An arginine in a surface loop is the landmark of this site on a Thermotogae flavodoxin. It lies next to an aspartate, with more arginines and lysines on the nearby helices and a nonpolar patch formed by a phenylalanine and leucines. The starting binder was a helical miniprotein of 76 residues. Nothing here comes from a binding experiment: the structures and the outcomes were all computed.

Target sequence: MKSILIYSTLTGNTKKVAESIKEVMPENTDFISIDEAKNIENFDDYDFITIGYWVDRGTADKKTLEVLKNIKNKKIAFFFTLGAYPDSEHAQKCVDRFEELMKNNNNEVLGHFHCQGKIDPRLAEKFKNLPPDHPHAMNEERKKRHAEAAKHPNDEDFQKAKDTFSKILSNI

Starting binder: SEAADYGIEDPEDEEVFDRLKALSERILDEHEAGNPSSGEEIRELMAQIDKFSAPLPEEVFMYLMRYREDLKELLQ

Predicted complex (target, then binder):
Amino acid sequence: MKSILIYSTLTGNTKKVAESIKEVMPENTDFISIDEAKNIENFDDYDFITIGYWVDRGTADKKTLEVLKNIKNKKIAFFFTLGAYPDSEHAQKCVDRFEELMKNNNNEVLGHFHCQGKIDPRLAEKFKNLPPDHPHAMNEERKKRHAEAAKHPNDEDFQKAKDTFSKILSNI
Amino acid sequence: SEAADYGIEDPEDEEVFDRLKALSERILDEHEAGNPSSGEEIRELMAQIDKFSAPLPEEVFMYLMRYREDLKELLQ
């Protein structure tokens, strides 16, 4: 079995998760960035494709979406990082959207993993500077959510990612 | 649609959401291609995003704020 792990990262969060998943992948797994993957026109030489991305505006980031056009008729697994809580409705919609993108190209999704990561520092700063009467002004609940996201990805996330992908690999 | 995914059910709000998204993507894409928009056009779009997004649910607000911040960086 020949596999490839492709990652797209904004601030390094997704890359850290990808590095952990690589530890449980077959030794000969190619490990490349999304920028390197742009040069691959078809994935015929790969039996299994793992795709890691960061959530941008409710879906995979733009660079990832472009590479996905070249992934057809493959067994895939995916993972992503996002600012929202991993058990939230938003996180589930992100899962569903990516699964649909894969099915549209006749890919088989074997599993996935996702966890929190720090929110975009520009957005964090924007929230801090909103006037007190703004509908989205910083409050105690939002402070807690932002603080929790900033703790991720962490060692527990890395272990869960490895466990998830070990299970996916055992069922291929 | 993305608007429906975030719970925007008012057709007028969905139309505005779609327009702001399309304008933002066009300006960002054209800037990357070497065809920058004027600072005035960028600032006007940022102001429209700020006004439209303020009363909307947090997920929609954050969605549009990413475009807003990307646009802001074009002014630097």

The binder's fourth helix made most of the initial contacts. Its Tyr63, Arg66 and Tyr67 gathered around the target's Arg57, its Phe61 and Met62 lay against the target's Phe127, and its Glu58, Asp70 and Glu73 paired with target arginines. Each variant was built on the template, meaning the best design up to that point, and compared with it. Changes are always to the binder, and the residues they contact belong to the target.

The first variant combined Leu28→Glu, Glu59→Gln and Arg68→Phe. Leu28 in the second helix had no stable contact with the target. In the fourth helix, Glu59 grazed His90 and Arg68 sat near the like-charged Lys126. By the model, this variant was far less likely to bind. It could not be placed reliably on the target, leaving no contacts to interpret. A charge replacing a leucine may have disturbed the binder's own core, but that is a guess.

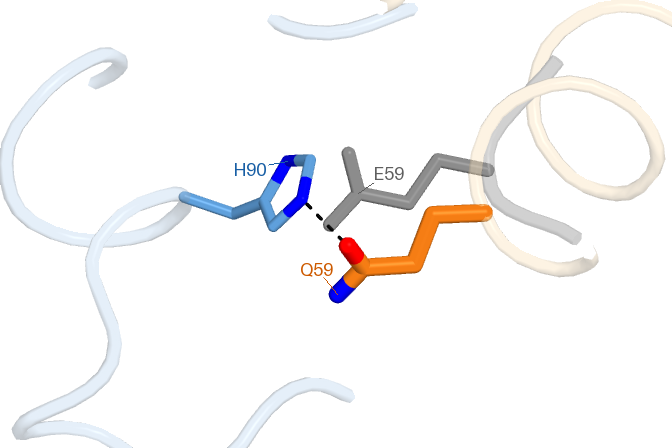
Glu59→Gln beside the target's His90, with the old side chain in gray, the new one in orange and the target in blue. Here and below, any dashes link polar atoms that lie close in one sampled model; a bond that most other predictions lack is treated as absent in the text.

Next came Glu32→Asp, Met62→Glu and Arg66→Lys. Glu32, in the second helix, had only brushed the target's Lys62. Met62 had rested on Phe127, while Arg66 had formed a salt bridge with Asp56 and leaned on Arg57. Computed binding stayed about level, and the template was kept. Glu62 still lay against Phe127 and added a salt bridge to Arg145, and Lys66 reproduced the arginine's contacts. However, Asp32 fell out of touch, and the binder's Asp29 lost its bridge to the target's Lys62, so gains and losses may have cancelled.

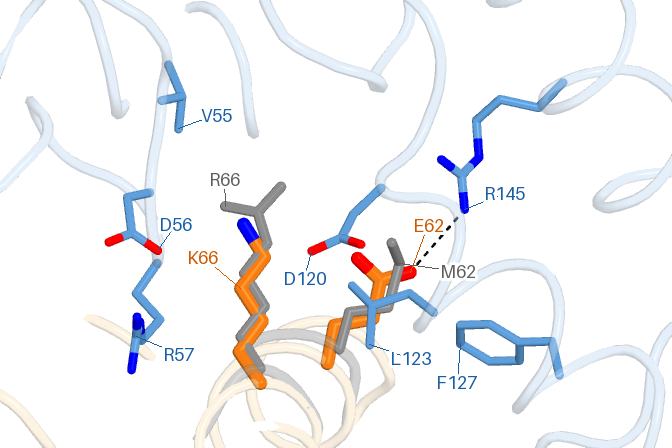
Arg66→Lys and Met62→Glu, with target residues including Asp56, Arg57, Phe127 and Arg145.

Ser53→Asp and Ala54→Glu, in the third helix, were then tried with Glu59→Gln. Ser53 had been at the fringe of His136, Ala54 had hydrogen-bonded to that histidine through its backbone, and Glu59 had grazed His90. The modelled interaction got weaker, so the changes were dropped. The new acids only skimmed the target's loop from His134 to His136, and the Ala54 hydrogen bond disappeared. Gln59 settled against His90, and the binder's Tyr6 and Tyr63 gained contacts, without saving the result. Two adjacent acids may have been a poor match for a loop offering them no firm charge partner.

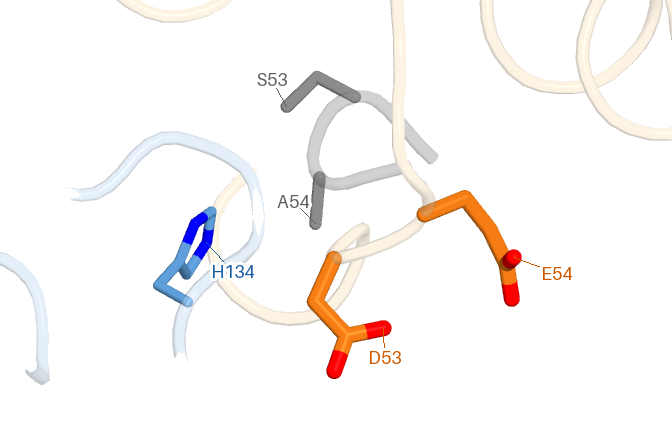
Ala54→Glu and Ser53→Asp near the target's His134.

Another variant paired Tyr63→Phe with Arg66→Lys. Both original residues had lain against Arg57, with Arg66 also bridging to Asp56. Predicted affinity was essentially unchanged, and the starting design remained the template. Phe63 kept the contact with Arg57, suggesting that the tyrosine's hydroxyl was dispensable. Lys66 kept both partners and also reached Leu123, while the binder's Glu59 picked up a hydrogen bond to His90.

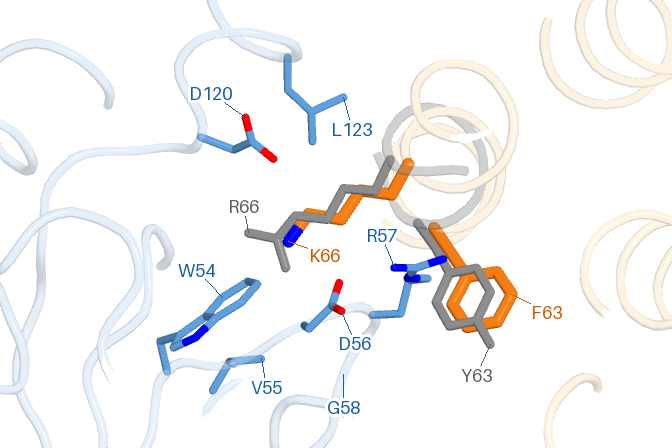
Arg66→Lys and Tyr63→Phe, with target residues including Asp56, Arg57 and Leu123.

Met62→Ile and Glu69→Leu followed, both in the fourth helix. Met62 had contacted Phe127, and Glu69 had lain along Arg122 with a backbone hydrogen bond to it. Computed binding went up, and this became the template. Ile62 stayed on Phe127, while Leu69 preserved both interactions with Arg122 and extended to Leu123. The binder's Tyr6 also came to rest on Arg97. The glutamate had formed no salt bridge, so a leucine probably made better use of the arginine's hydrocarbon stem and the neighboring leucine, although Ile62 may share the credit.

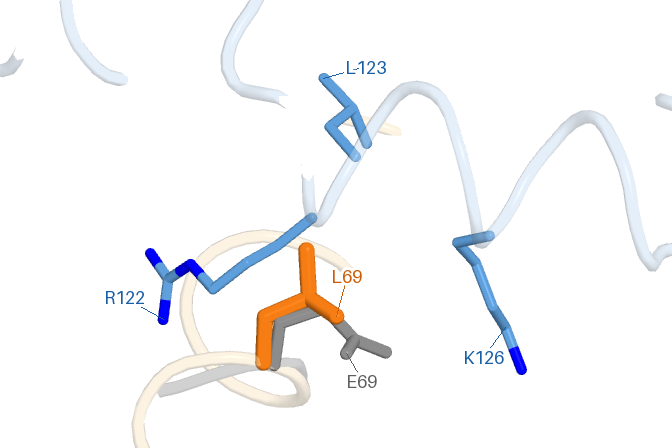
Glu69→Leu beside the target's Arg122, Leu123 and Lys126.

The next set was Ile8→Val, Asp50→Glu and Arg66→Lys. Ile8 was in a loop with no lasting target contact, and Asp50 in the third helix scarcely reached Lys126. In this template, Arg66 touched Trp54 and bridged to Asp56 and Asp120, but lay close to the positive charges of Arg57 and Arg122. The set was expected to enhance affinity, and all of it was carried forward. Glu50, longer by one methylene, formed a salt bridge with Lys126. Lys66 held both aspartates and gained a backbone hydrogen bond with Arg57, though it remained near Arg122. Val8 made no contact. Since earlier variants containing Lys66 had been neutral, Glu50's extra reach was a plausible contributor, but it was never tested alone.

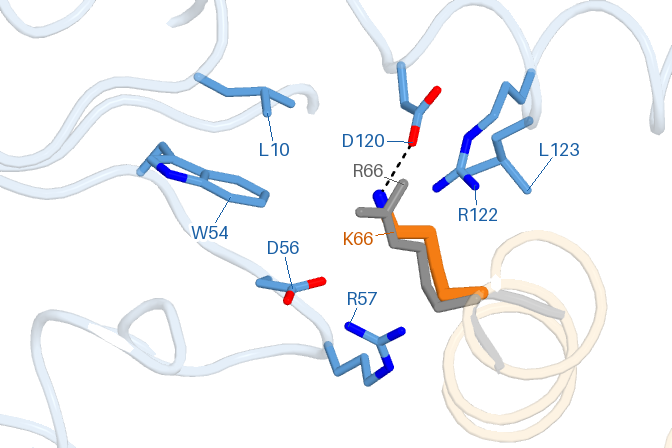
Arg66→Lys among target residues including Trp54, Asp56, Arg57, Asp120 and Arg122.

Tyr67→Glu, Leu69→Tyr and Glu73→Gln reworked the far end of the fourth helix. Tyr67 had lain against Arg57, Leu69 against Arg122 and Leu123, and Glu73 had been paired with Arg122. The model made this variant less likely to bind, and it was set aside. Glu67 did form a salt bridge with Arg57. But Tyr69 lost both Leu123 and the backbone hydrogen bond to Arg122, and neutral Gln73 let go of the target. The new ion pair apparently could not repay the lost ring contact and the looser hold on Arg122.

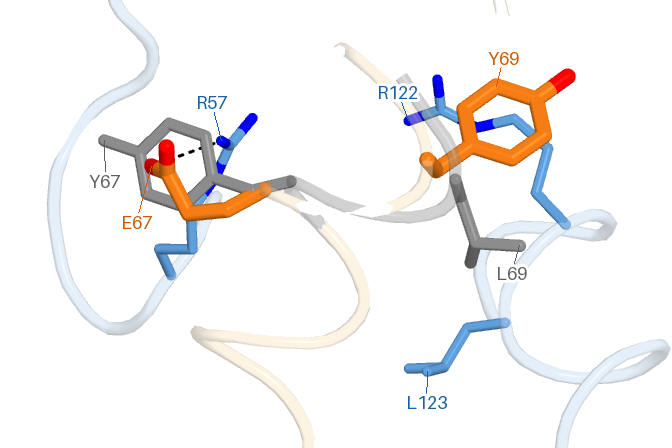
Leu69→Tyr and Tyr67→Glu with the target's Arg57, Arg122 and Leu123.

Then came Tyr6→Thr, Asp29→Gln and Glu73→Tyr. Tyr6, in the first helix, had nestled against Arg57, Gly58 and Arg97, hydrogen-bonding to the backbone of Arg57 and to Arg97. Asp29 and Glu73 had made salt bridges to the target's Lys62 and Arg122, respectively. Computed binding fell sharply, and the template stood. The binder adopted a different pose, with Thr6 against Asp120 and neither Gln29 nor Tyr73 holding a partner. Removing widely spaced anchors together probably left too little to fix its orientation.

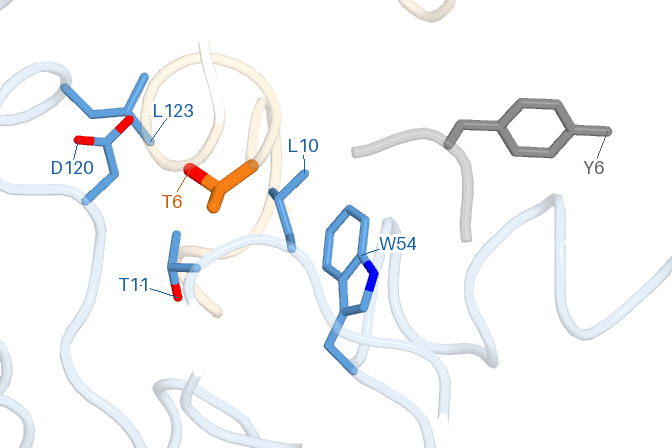
Tyr6→Thr, with the old binder laid onto the new pose, near the target's Leu10, Thr11, Trp54, Asp120 and Leu123.

Tyr6→Gln was tried alongside Met65→Trp. Tyr6 had the same contacts with Arg57, Gly58 and Arg97, and Met65 in the fourth helix had rested on Lys126. The modelled interaction became much weaker, so neither change was kept. Gln6 barely reached Arg97. Trp65 stayed on Lys126, but the salt bridges from the binder's Glu50 to Lys126, Glu59 to Lys93 and Lys66 to Asp120 all vanished. New contacts from Glu32 and Ile62 did not compensate. The bulky indole may have shifted the helix, though this pair could not separate that from the loss of the tyrosine.

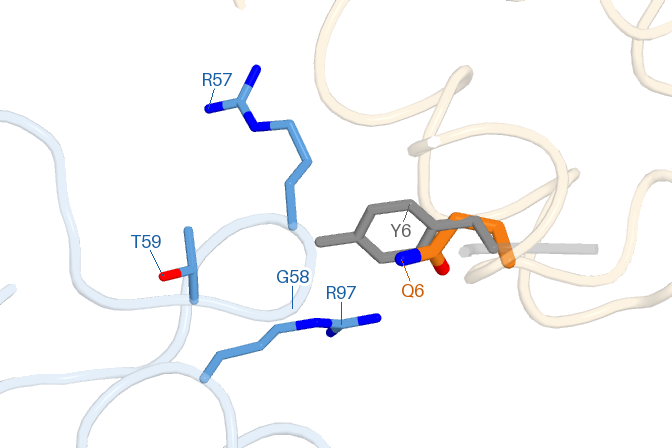
Tyr6→Gln with the target's Arg57, Gly58, Thr59 and Arg97.

The following variant carried Asp18→Leu, Tyr63→Phe and Arg68→Gln. Asp18 in the second helix had no steady partner on the target, Tyr63 lay on Arg57, and Arg68 still faced the positive charge of Lys126. By the model it was more likely to bind, and it took over as the template. Gln68 hydrogen-bonded to Lys126, Phe63 stayed on Arg57, and Leu18 made no target contact. Elsewhere, the binder's Glu32 bridged to the target's Lys62, and Ile62 reached Leu123. Turning a repulsion into a hydrogen bond was the likeliest explanation, since Phe63 had already appeared in a neutral variant. An indirect effect of Leu18 remained possible.

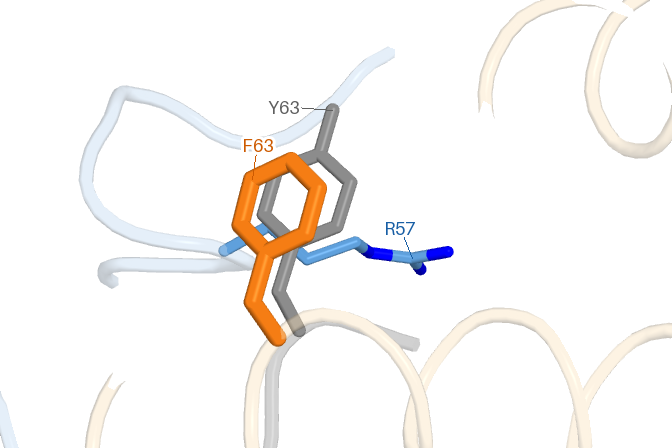
Tyr63→Phe against the target's Arg57.

Val16→Thr and Pro55→Gly altered the second helix and the loop before the fourth, where neither residue had a persistent target contact. Computed binding hardly moved, and the template was retained. The replacements made no contacts either. The binder's Ala54 lost its hydrogen bond to His136 and Ile62 slipped off Leu123, which suggested that neither contact was essential.

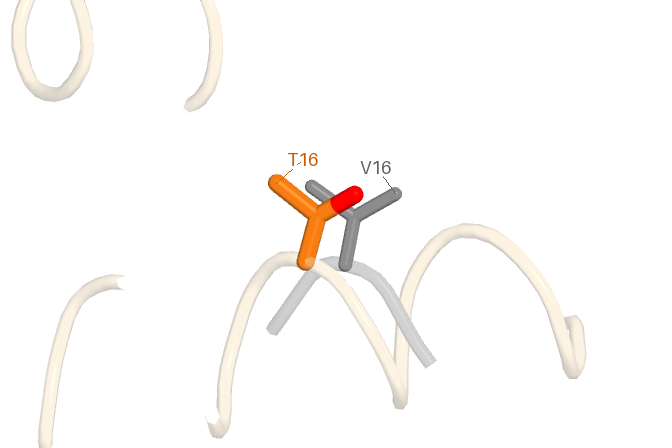
Val16→Thr, with no target residue close enough to be drawn.

Glu32→Asp, Glu59→Tyr and Phe63→Gly came next. Glu32 had bridged to the target's Lys62, Glu59 had touched and hydrogen-bonded to His90, and Phe63 had covered Arg57. These changes were expected to reduce affinity and were not adopted. The shorter Asp32 lost its partner, Tyr59 met His90 without a hydrogen bond, and Gly63 left Arg57 almost untouched. Lys66 gained a bond to the backbone of Val55 but lost Asp56, and the binder's Asp5 and Tyr6 lost their salt bridge and packing with Arg97. Glycine was a natural suspect because it removes the ring and tends to destabilize a helix, but the other changes also cost interactions.

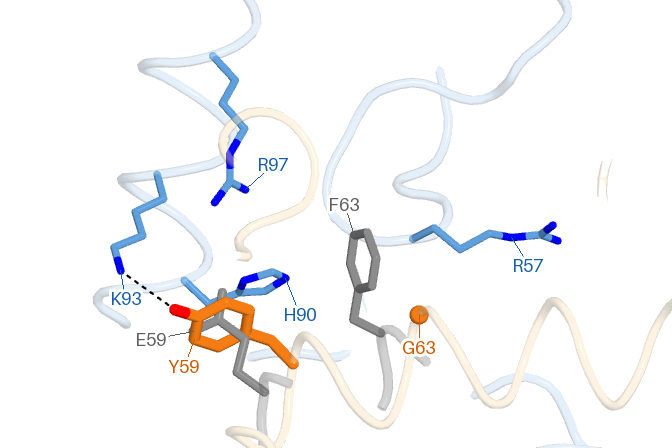
Glu59→Tyr and Phe63→Gly with the target's Arg57, His90, Lys93 and Arg97.

Tyr6→Gln returned with Leu23→Glu. Here Tyr6 had bonded to the backbone of Arg57 and lain against Gly58 and Arg97, whereas Leu23 in the second helix had no regular target contact. The modelled interaction was about as strong as before, and the template stayed. Gln6 only brushed Arg57 and Arg97, and Glu23 found no partner. The tyrosine therefore seemed less necessary than its contacts implied. That made Trp65 the stronger suspect in the earlier pairing, although the templates differed.

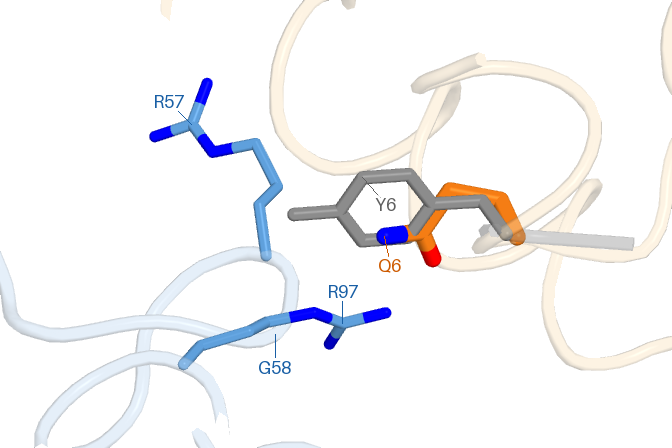
Tyr6→Gln near the target's Arg57, Gly58 and Arg97.

Tyr6→Gln was also combined with Phe52→Leu. Tyr6 again started on Arg57, Gly58 and Arg97, while Phe52 in the third helix had no stable contact with the target. Computed binding went down, and the variant was discarded. Gln6 skimmed the same arginines, Leu52 stayed out of contact, and the binder's Ala54 gained a contact with Pro135. The interface contacts did not explain the difference from the previous variant. Phe52 may have supported the binder's fold, or Glu23 may have masked a cost of Gln6.

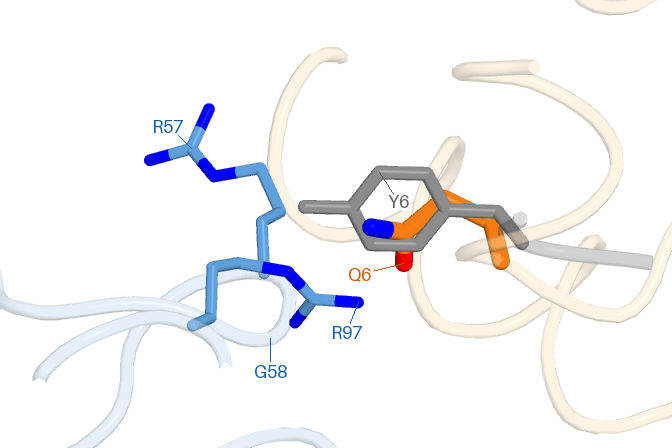
Tyr6→Gln shown with Arg57, Gly58 and Arg97 of the target.

A further variant brought together Glu50→Pro, Tyr67→Trp and Leu69→Asn. Glu50 had paired with Lys126, Tyr67 had rested on Arg57, and Leu69 had engaged Arg122 and Leu123. This one was far less likely to bind, according to the model, and was rejected. Pro50 lost the salt bridge and, being a proline, may have distorted the third helix. Trp67 stayed on Arg57, but Asn69 abandoned Arg122 and Leu123 for a hydrogen bond with Lys126. The bridges from the binder's Lys66 to Asp120 and Asp70 to Arg122 also broke, suggesting that this whole side of the interface had loosened.

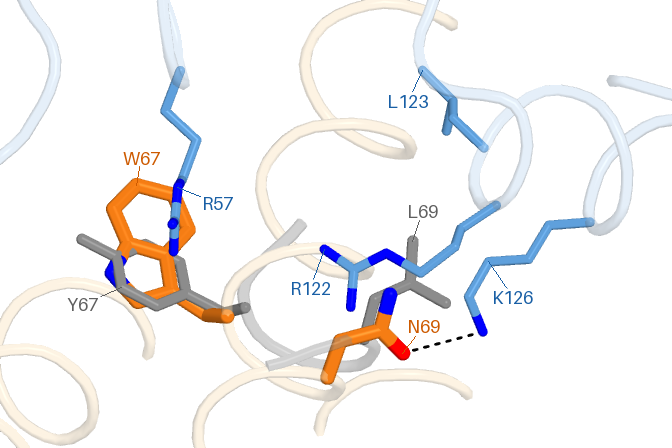
Leu69→Asn and Tyr67→Trp with the target's Arg57, Arg122, Leu123 and Lys126.

The best design overall was the template carrying Ile8→Val, Asp18→Leu, Asp50→Glu, Met62→Ile, Tyr63→Phe, Arg66→Lys, Arg68→Gln and Glu69→Leu. By the model it was far more likely to bind than the starting design, and its interface was predicted with confidence.

Final binder: SEAADYGVEDPEDEEVFLRLKALSERILDEHEAGNPSSGEEIRELMAQIEKFSAPLPEEVFIFLMKYQLDLKELLQ

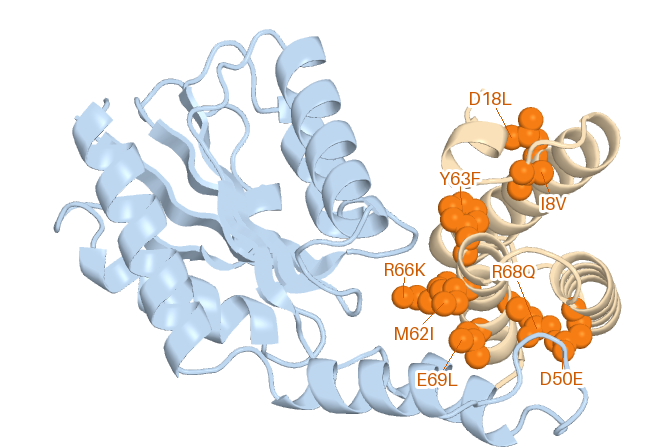
The whole final complex, with the target in pale blue, the binder in pale orange and the side chains that differ from the start as orange spheres.

The predictions favored a binder whose fourth helix supplied nonpolar packing surrounded by well-placed charges. That meant aromatic rings at binder positions 63 and 67 against the target's Arg57, Phe61 and Ile62 on the patch around its Phe127, and a leucine at 69 across its Arg122 and Leu123. Position 66 suited lysine or arginine, facing the target's Asp56 and Asp120. The target's Lys126 was best met by a glutamate at 50, a flexible methionine at 65 and a neutral hydrogen-bonding residue at 68. Binder acids at 5, 29, 32, 58, 70 and 73 paired with the surrounding basic residues, while the tyrosine at 6 appeared replaceable in at least one setting.

The features to avoid, with the caveat that each was tested alongside other changes, were a positive charge beside the target's Lys126, tryptophan at binder position 65, tyrosine or asparagine in place of the leucine at 69, loss of the acid at 73, and glycine or proline within the contacting helices. The predictions also favored leaving the binder's Leu28 and Phe52 alone, even though neither held a steady contact with the target.